# Reshaping a nanobody against an acyl carrier protein

The surface this nanobody covers is a patch of helices and loops on an acyl carrier protein from the Bacteroidota/Chlorobiota group, where exposed leucines and phenylalanines lie among acidic side chains. Every structure and outcome described here is a model's prediction, and none comes from an experiment.

Target sequence: MSTIINRDSLLELLSTRLQLLEIEKGDVDTEQSLFEQGILDSLSFLEFAVEIEGKYDIELDFSELEPTEFNSIEKLSKIIENAN

Starting nanobody: DVQLVESGGGLVQPGGSLRLSCAASGRGFGEAVMGWFRQAPGKAREFVVAISGDGRTVDAVSLEGRFTISRDNAKNTVYLQINSLRPEDTAVYYCASLLPEYDEEVGEPVLYIYWGQGTLVTVSS

In silico complex, binder last:
Amino acid sequence: MSTIINRDSLLELLSTRLQLLEIEKGDVDTEQSLFEQGILDSLSFLEFAVEIEGKYDIELDFSELEPTEFNSIEKLSKIIENAN
Amino acid sequence: DVQLVESGGGLVQPGGSLRLSCAASGRGFGEAVMGWFRQAPGKAREFVVAISGDGRTVDAVSLEGRFTISRDNAKNTVYLQINSLRPEDTAVYYCASLLPEYDEEVGEPVLYIYWGQGTLVTVSS
């Protein structure tokens, strides 16, 4: 239940980027890499990370992130859930 | 193979300024997003500021613009200017290189973060 709420919140944070890319929220694969889908690049990922930290009042530990553990909506929602 | 070496850390008084440097070697500097992160004892390694190869920047909103990144692609060097230093800025500062690369074992593009060794900044009255 909480994971679902975090996914919707994460998709909402992406909404401006999705609009610019002409991607519908319903077309985002929440388990596939956001880099593979062309939704994020290195700089926009850092920008998104800042937005996540602010929205959920958490501190991401970039020394602990494995490359494949933060690259999808599903994985990010789990990181946020575990940080609360 | 990417190598990053930070320098310029030290002891400064509150309200002071400091300039950090990061010398990069290896492949991909001009294409990489270069960034600065910091880690205080017992705390998460947090994002500070980053700059793309073409000069666009992103910074952490909690730092209120006191941190300015720049890059010199001819010298493979990034700089961090830290102004209005506060005791809570005390941390080891890490230079980072962020490269999305296709990983054949994972089967998808992944974001690799390459780290330097860090340089200590201590803000103490």

Numbering runs sequentially along each chain and follows no antibody scheme. At the start, the binder's CDR1 and CDR2 loops meet the target helix bearing S42 and L43. Its framework covers target L46, V50 and F62, while CDR3 stretches across target F35, E36, P67 and T68. Each round applies one or more swaps to the current lead, the best design so far.

## Round 1: V33M

If V33M is engineered into this binder, the target is predicted to find it a looser partner. In CDR1, V33 rests against target S42 and L43. Methionine keeps both and also reaches L46, so added contact is no guarantee of improvement. Its longer, more flexible chain may fit this spot less comfortably.

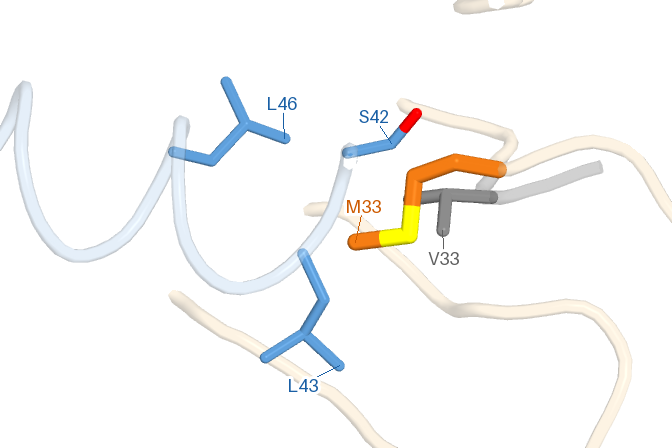
V33M beside target S42, L43 and L46, with the old side chain in gray, the new one in orange and target residues in blue. Here and below, any dashes link polar atoms that lie close in one sampled model; some don't hold up in repeat predictions, and the text doesn't count them.

## Round 2: V33N, L98F, P109K

By the model's reckoning, the variant with V33N, L98F and P109K binds more weakly than the current lead. N33 hydrogen-bonds to target S42 but leaves L43. In CDR3, F98 adds target S42 to its L46 contact, and K109 adds packing with target F35 and backbone hydrogen bonds to S33 and E36. Meanwhile binder F47 loses target F62. No single swap can be blamed.

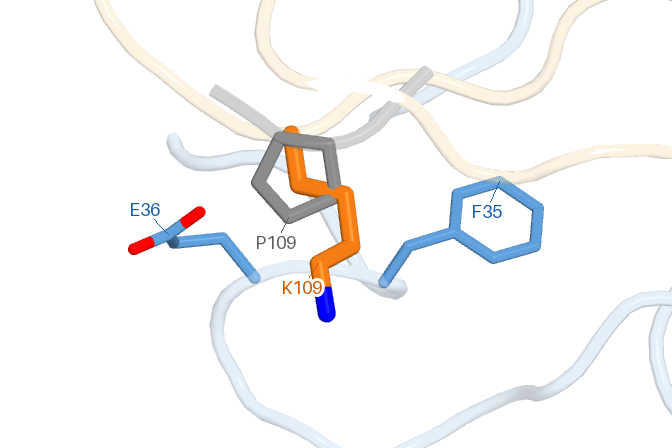
P109K with target F35 and E36.

## Round 3: V33G

The predicted binding call for V33G is a loss. Valine covers target S42 and L43, whereas glycine only grazes S42. New contacts in CDR3 do not make up the difference. Removing the side chain probably leaves a gap and may loosen CDR1.

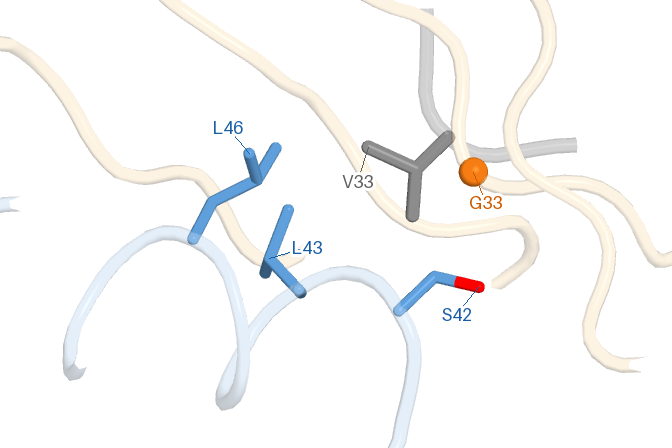
V33G with target S42, L43 and L46.

## Round 4: G30R, S52N, R56E

Introduced into the current lead, G30R, S52N and R56E produce no net change in predicted binding. Position 30 in CDR1 has no lasting target contact either way. In CDR2, N52 settles against target L43 as E56 draws away from it, and in CDR3, L111 loses target S42 and F70. These shifts may offset one another.

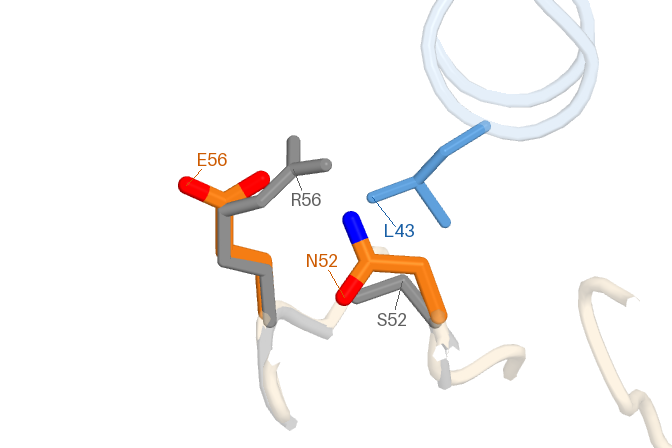
S52N and R56E around target L43.

## Round 5: R56E

Next comes R56E alone, and the prediction is essentially no effect on binding. Arginine lies against target L43, which glutamate hardly reaches. Since even a charge reversal is tolerated, this CDR2 side chain seems to contribute little.

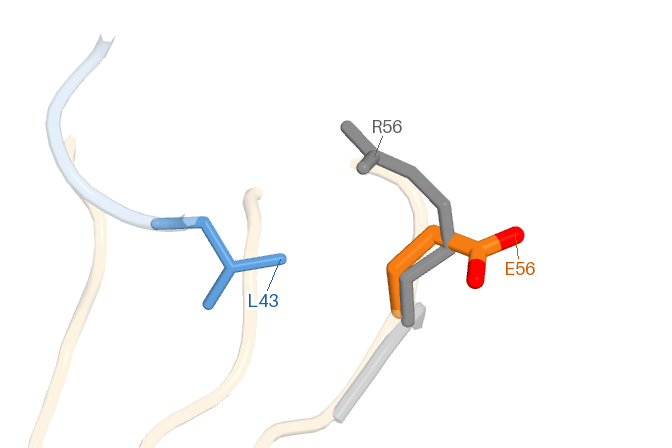
R56E beside target L43.

## Round 6: V106Q

V106Q versus the current lead is a tie in modelled binding. Valine and glutamine both lean on target T68 from CDR3, suggesting that this contact need not be hydrophobic. A new backbone hydrogen bond from binder P109 to target S33 brings no evident benefit. The starting design remains the lead.

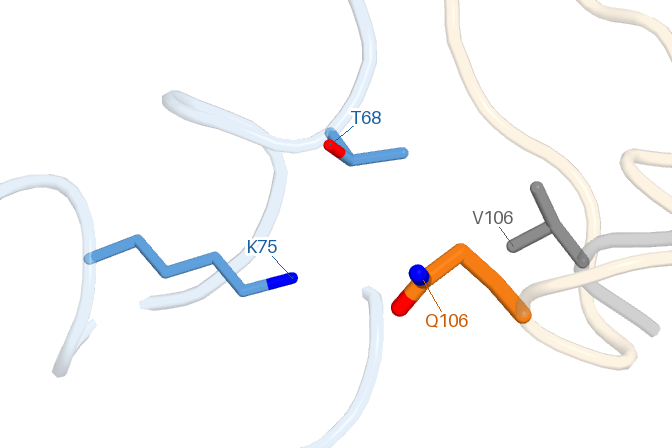
V106Q with target T68 and K75.

## Round 7: P100V

With P100V built in, the target is expected to find the binder a tighter partner. Proline at this CDR3 position only brushes target S42, while valine packs against F35 and D41. A branched hydrocarbon suits the phenylalanine ring, and removing proline's backbone constraint may help it get there. P100V is carried forward.

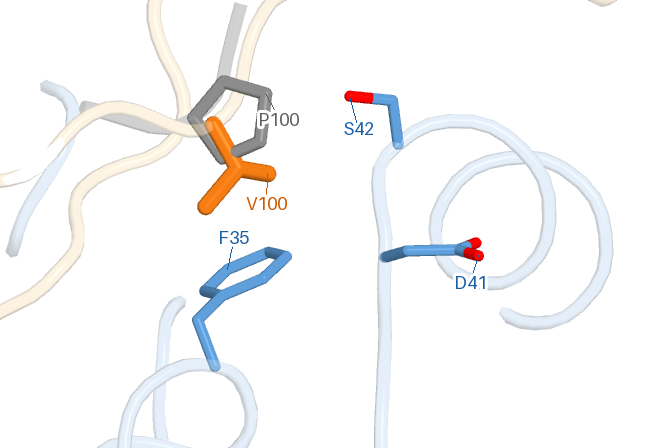
P100V with target F35, D41 and S42.

## Round 8: A50V

The model rates the A50V variant a weaker binder than the current lead. In CDR2, alanine skims target L43 and L46. Valine presses on L46, but the backbone hydrogen bond from binder L98 to target S42 disappears. The extra bulk may nudge the helix away from CDR3.

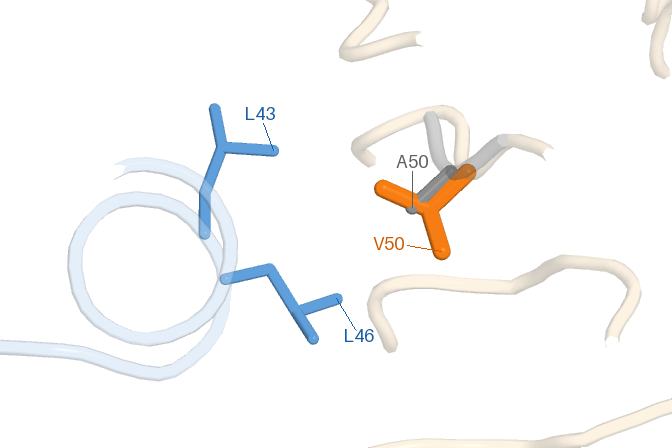
A50V with target L43 and L46.

## Round 9: R56S

The computed binding call for R56S is no change. Serine gives up most of arginine's contact with target L43, just as glutamate does. That strengthens the inference that this contact is dispensable.

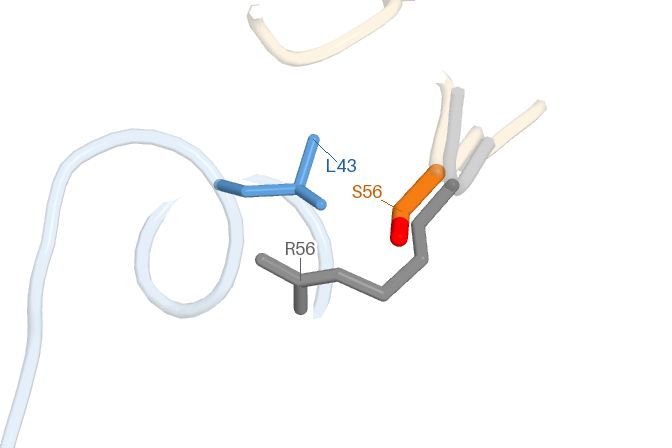
R56S beside target L43.

## Round 10: A50G, S52L, L99N

Introduced together, A50G, S52L and L99N produce a large loss in predicted binding. G50 loses alanine's light touch on target L43 and L46, L52 gains a firmer contact with L43, and CDR3 position 99 still only grazes target S42. The contacts do not explain so large a drop, though a more flexible or crowded CDR2 might.

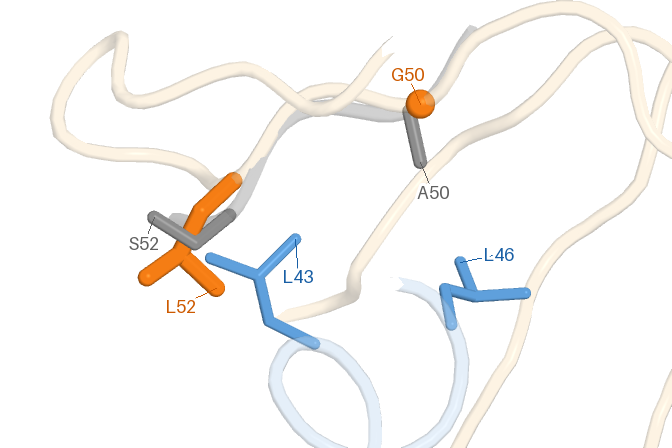
S52L and A50G with target L43 and L46.

## Round 11: L99H

For L99H, the prediction is that binding stays about where it is. Leucine and histidine each make only glancing contact with target S42, so there is apparently little interaction here for the swap to disturb.

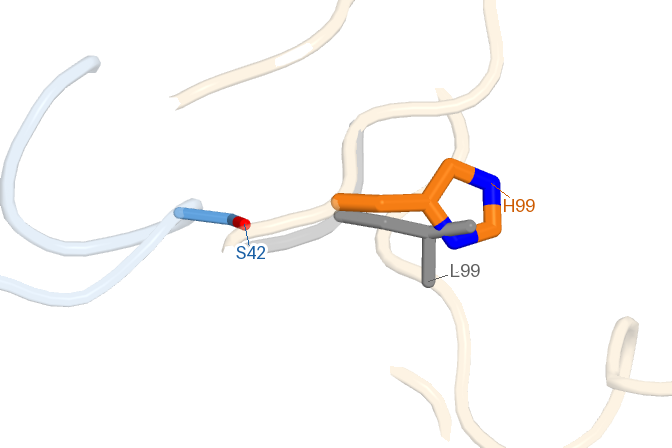
L99H beside target S42.

## Round 12: R56N, V58L, L98R

R56N, V58L and L98R versus the current lead: a large predicted advantage to the lead. In the lead, R56 and V58 cover target L43, V58 also meets E47, and L98 sits on L46. The variant cannot be placed reliably, so its contacts are unknown. Burying arginine's charge against target L46 is a plausible cause, but the swaps are not separated.

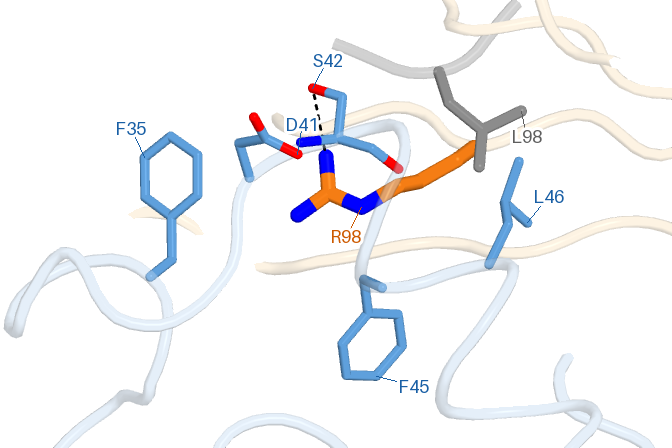
L98R with target F35, D41, S42, F45 and L46.

## Round 13: P109D

If P109D goes into this binder, the target is predicted to find it a far looser partner. Proline in CDR3 rests on target E36. Aspartate instead touches F35 and hydrogen-bonds to S33 and N71, while binder E108 loses its own bond to N71. Placing a carboxylate near the acidic E36 may cost more than the new bonds return.

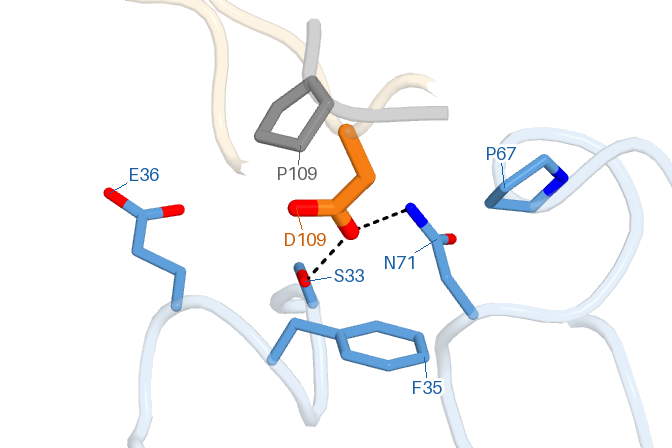
P109D, with the old binder laid onto the new pose, among target S33, F35, E36, P67 and N71.

## Round 14: A32S, V100P, V106E

By the model's reckoning, A32S, V100P and V106E make a weaker binder than the current lead. Position 32 in CDR1 stays clear of the target, and E106 keeps target T68 while adding a salt bridge to K75. Restoring P100, however, gives up the close fit against target F35 and D41. Given round 7, that reversal is the likeliest cause.

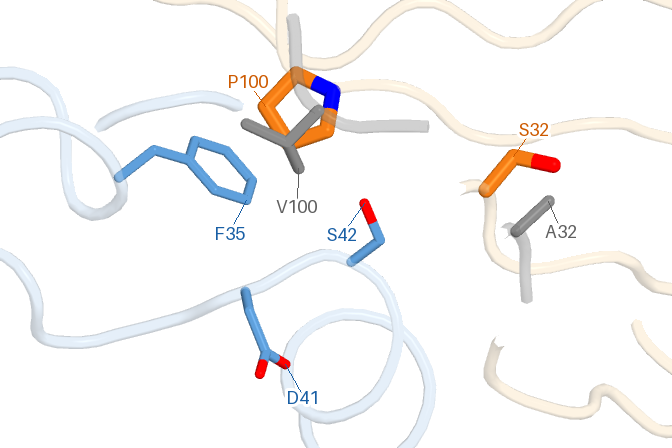
V100P and A32S with target F35, D41 and S42.

## Round 15: P109L

The predicted binding call for P109L is a gain. Leucine keeps the contact with target E36, adds F35, and forms backbone hydrogen bonds to S33 and E36. Binder E108 shifts from target N71 to S33.

Unlike proline, leucine has a backbone NH to donate, and its side chain suits an aromatic neighbour. Both features probably help, although lysine makes the same contacts in round 2, where the other swaps may mask a benefit. P109L joins P100V in the lead.

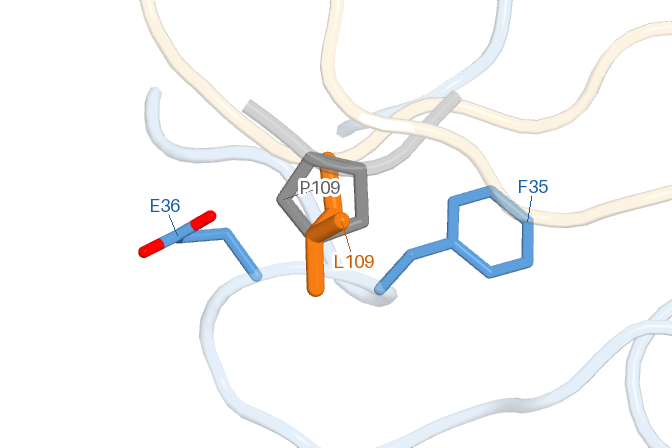
P109L with target F35 and E36.

## Round 16: L98F

Introduced into the current lead, L98F produces a loss in modelled binding. Phenylalanine stays on target L46 but loses the backbone hydrogen bond to S42. Target F62 also parts from binder framework residues F37, R45 and F47, and meets I113 instead. The larger ring seems to change how the target sits against the framework.

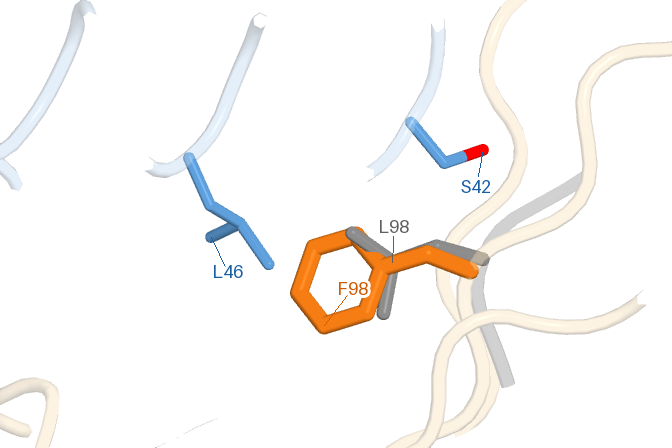
L98F with target S42 and L46.

## Round 17: L98F, Y102R, Y112N

Taken together, L98F, Y102R and Y112N are predicted to enhance binding. All lie in CDR3. Y102 has no stable target contact, but R102 forms a salt bridge with target E36. N112 largely lets go of target P67, and F98 again keeps L46 while losing the bond to S42. Binder E108 and L109 gain hydrogen bonds to target N71.

Because L98F alone is unfavorable, the gain presumably depends on one or both of its companions. The salt bridge is an appealing explanation, but no variant isolates it. All three swaps are carried forward.

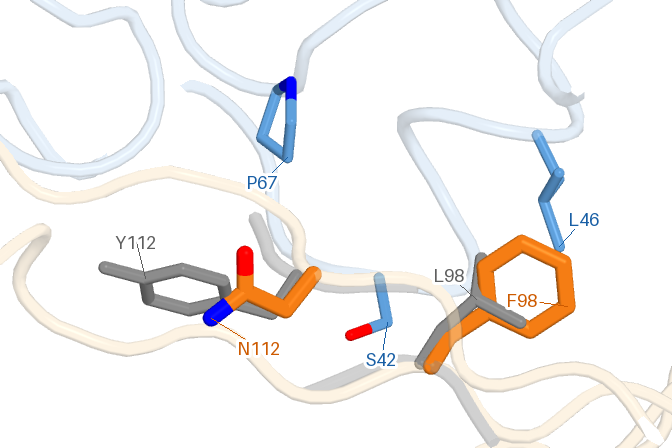
L98F and Y112N with target S42, L46 and P67.

## Round 18: V100I

V100I versus the current lead is a tie in predicted binding. In this lead valine contacts target F35, and isoleucine also reaches D41. Either branched hydrophobic side chain appears sufficient, and valine stays.

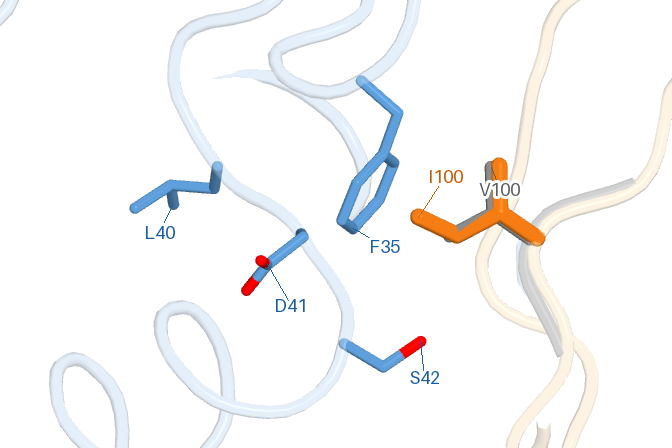
V100I with target F35, L40, D41 and S42.

## Round 19: V33D

With V33D engineered in, the target is expected to find the binder an essentially unchanged partner. Aspartate replaces valine's packing with hydrogen bonds to target S42 and the backbone of L43. These polar interactions may repay the lost hydrophobic contact. The lead keeps valine.

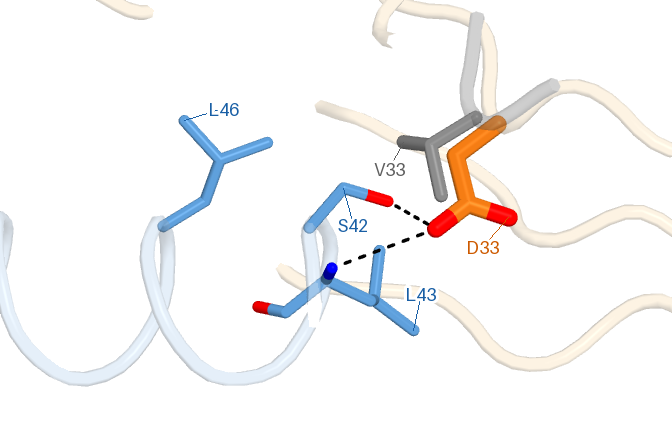
V33D with target S42, L43 and L46.

## The final design

The best design overall comes from round 17 and carries L98F, P100V, Y102R, P109L and Y112N. It is predicted to bind far better than the starting nanobody, and its interface is modelled with confidence.

Final sequence: DVQLVESGGGLVQPGGSLRLSCAASGRGFGEAVMGWFRQAPGKAREFVVAISGDGRTVDAVSLEGRFTISRDNAKNTVYLQINSLRPEDTAVYYCASFLVERDEEVGELVLNIYWGQGTLVTVSS

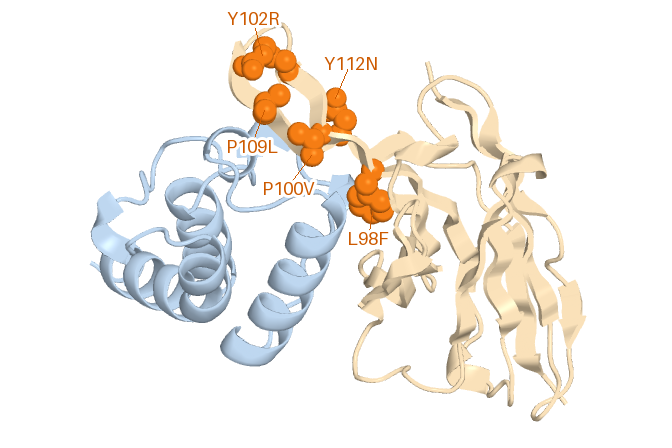
The whole final complex, with the target in pale blue, the binder in pale orange and side chains that differ from the start as orange spheres.

## What this target wants from a binder

The predictions most clearly favor hydrophobic CDR3 side chains around target F35: valine or isoleucine at binder position 100 and leucine at 109, alongside the unchanged L111. Proline does less well at both positions, and aspartate at 109 is strongly disfavored. Complementary charges border this patch, with binder R102 facing target E36 and binder E108 facing target K75, though their separate contributions are untested.

Along the target's S42 to L46 stretch, the predictions favor modest size. Binder position 33 accepts valine or a hydrogen-bonding aspartate, but fares worse with methionine or glycine, and position 50 prefers alanine to valine. Position 98 is hydrophobic in every lead, with leucine preferred to phenylalanine when compared alone. Framework residues A44, R45, F47 and W115 complete the interface and are never varied.

Binder positions 56, 99 and 106 tolerate the single swaps tried. Elsewhere, the predictions argue against adding bulk or hydrogen bonds for their own sake, since a new contact can come at the expense of one already in place.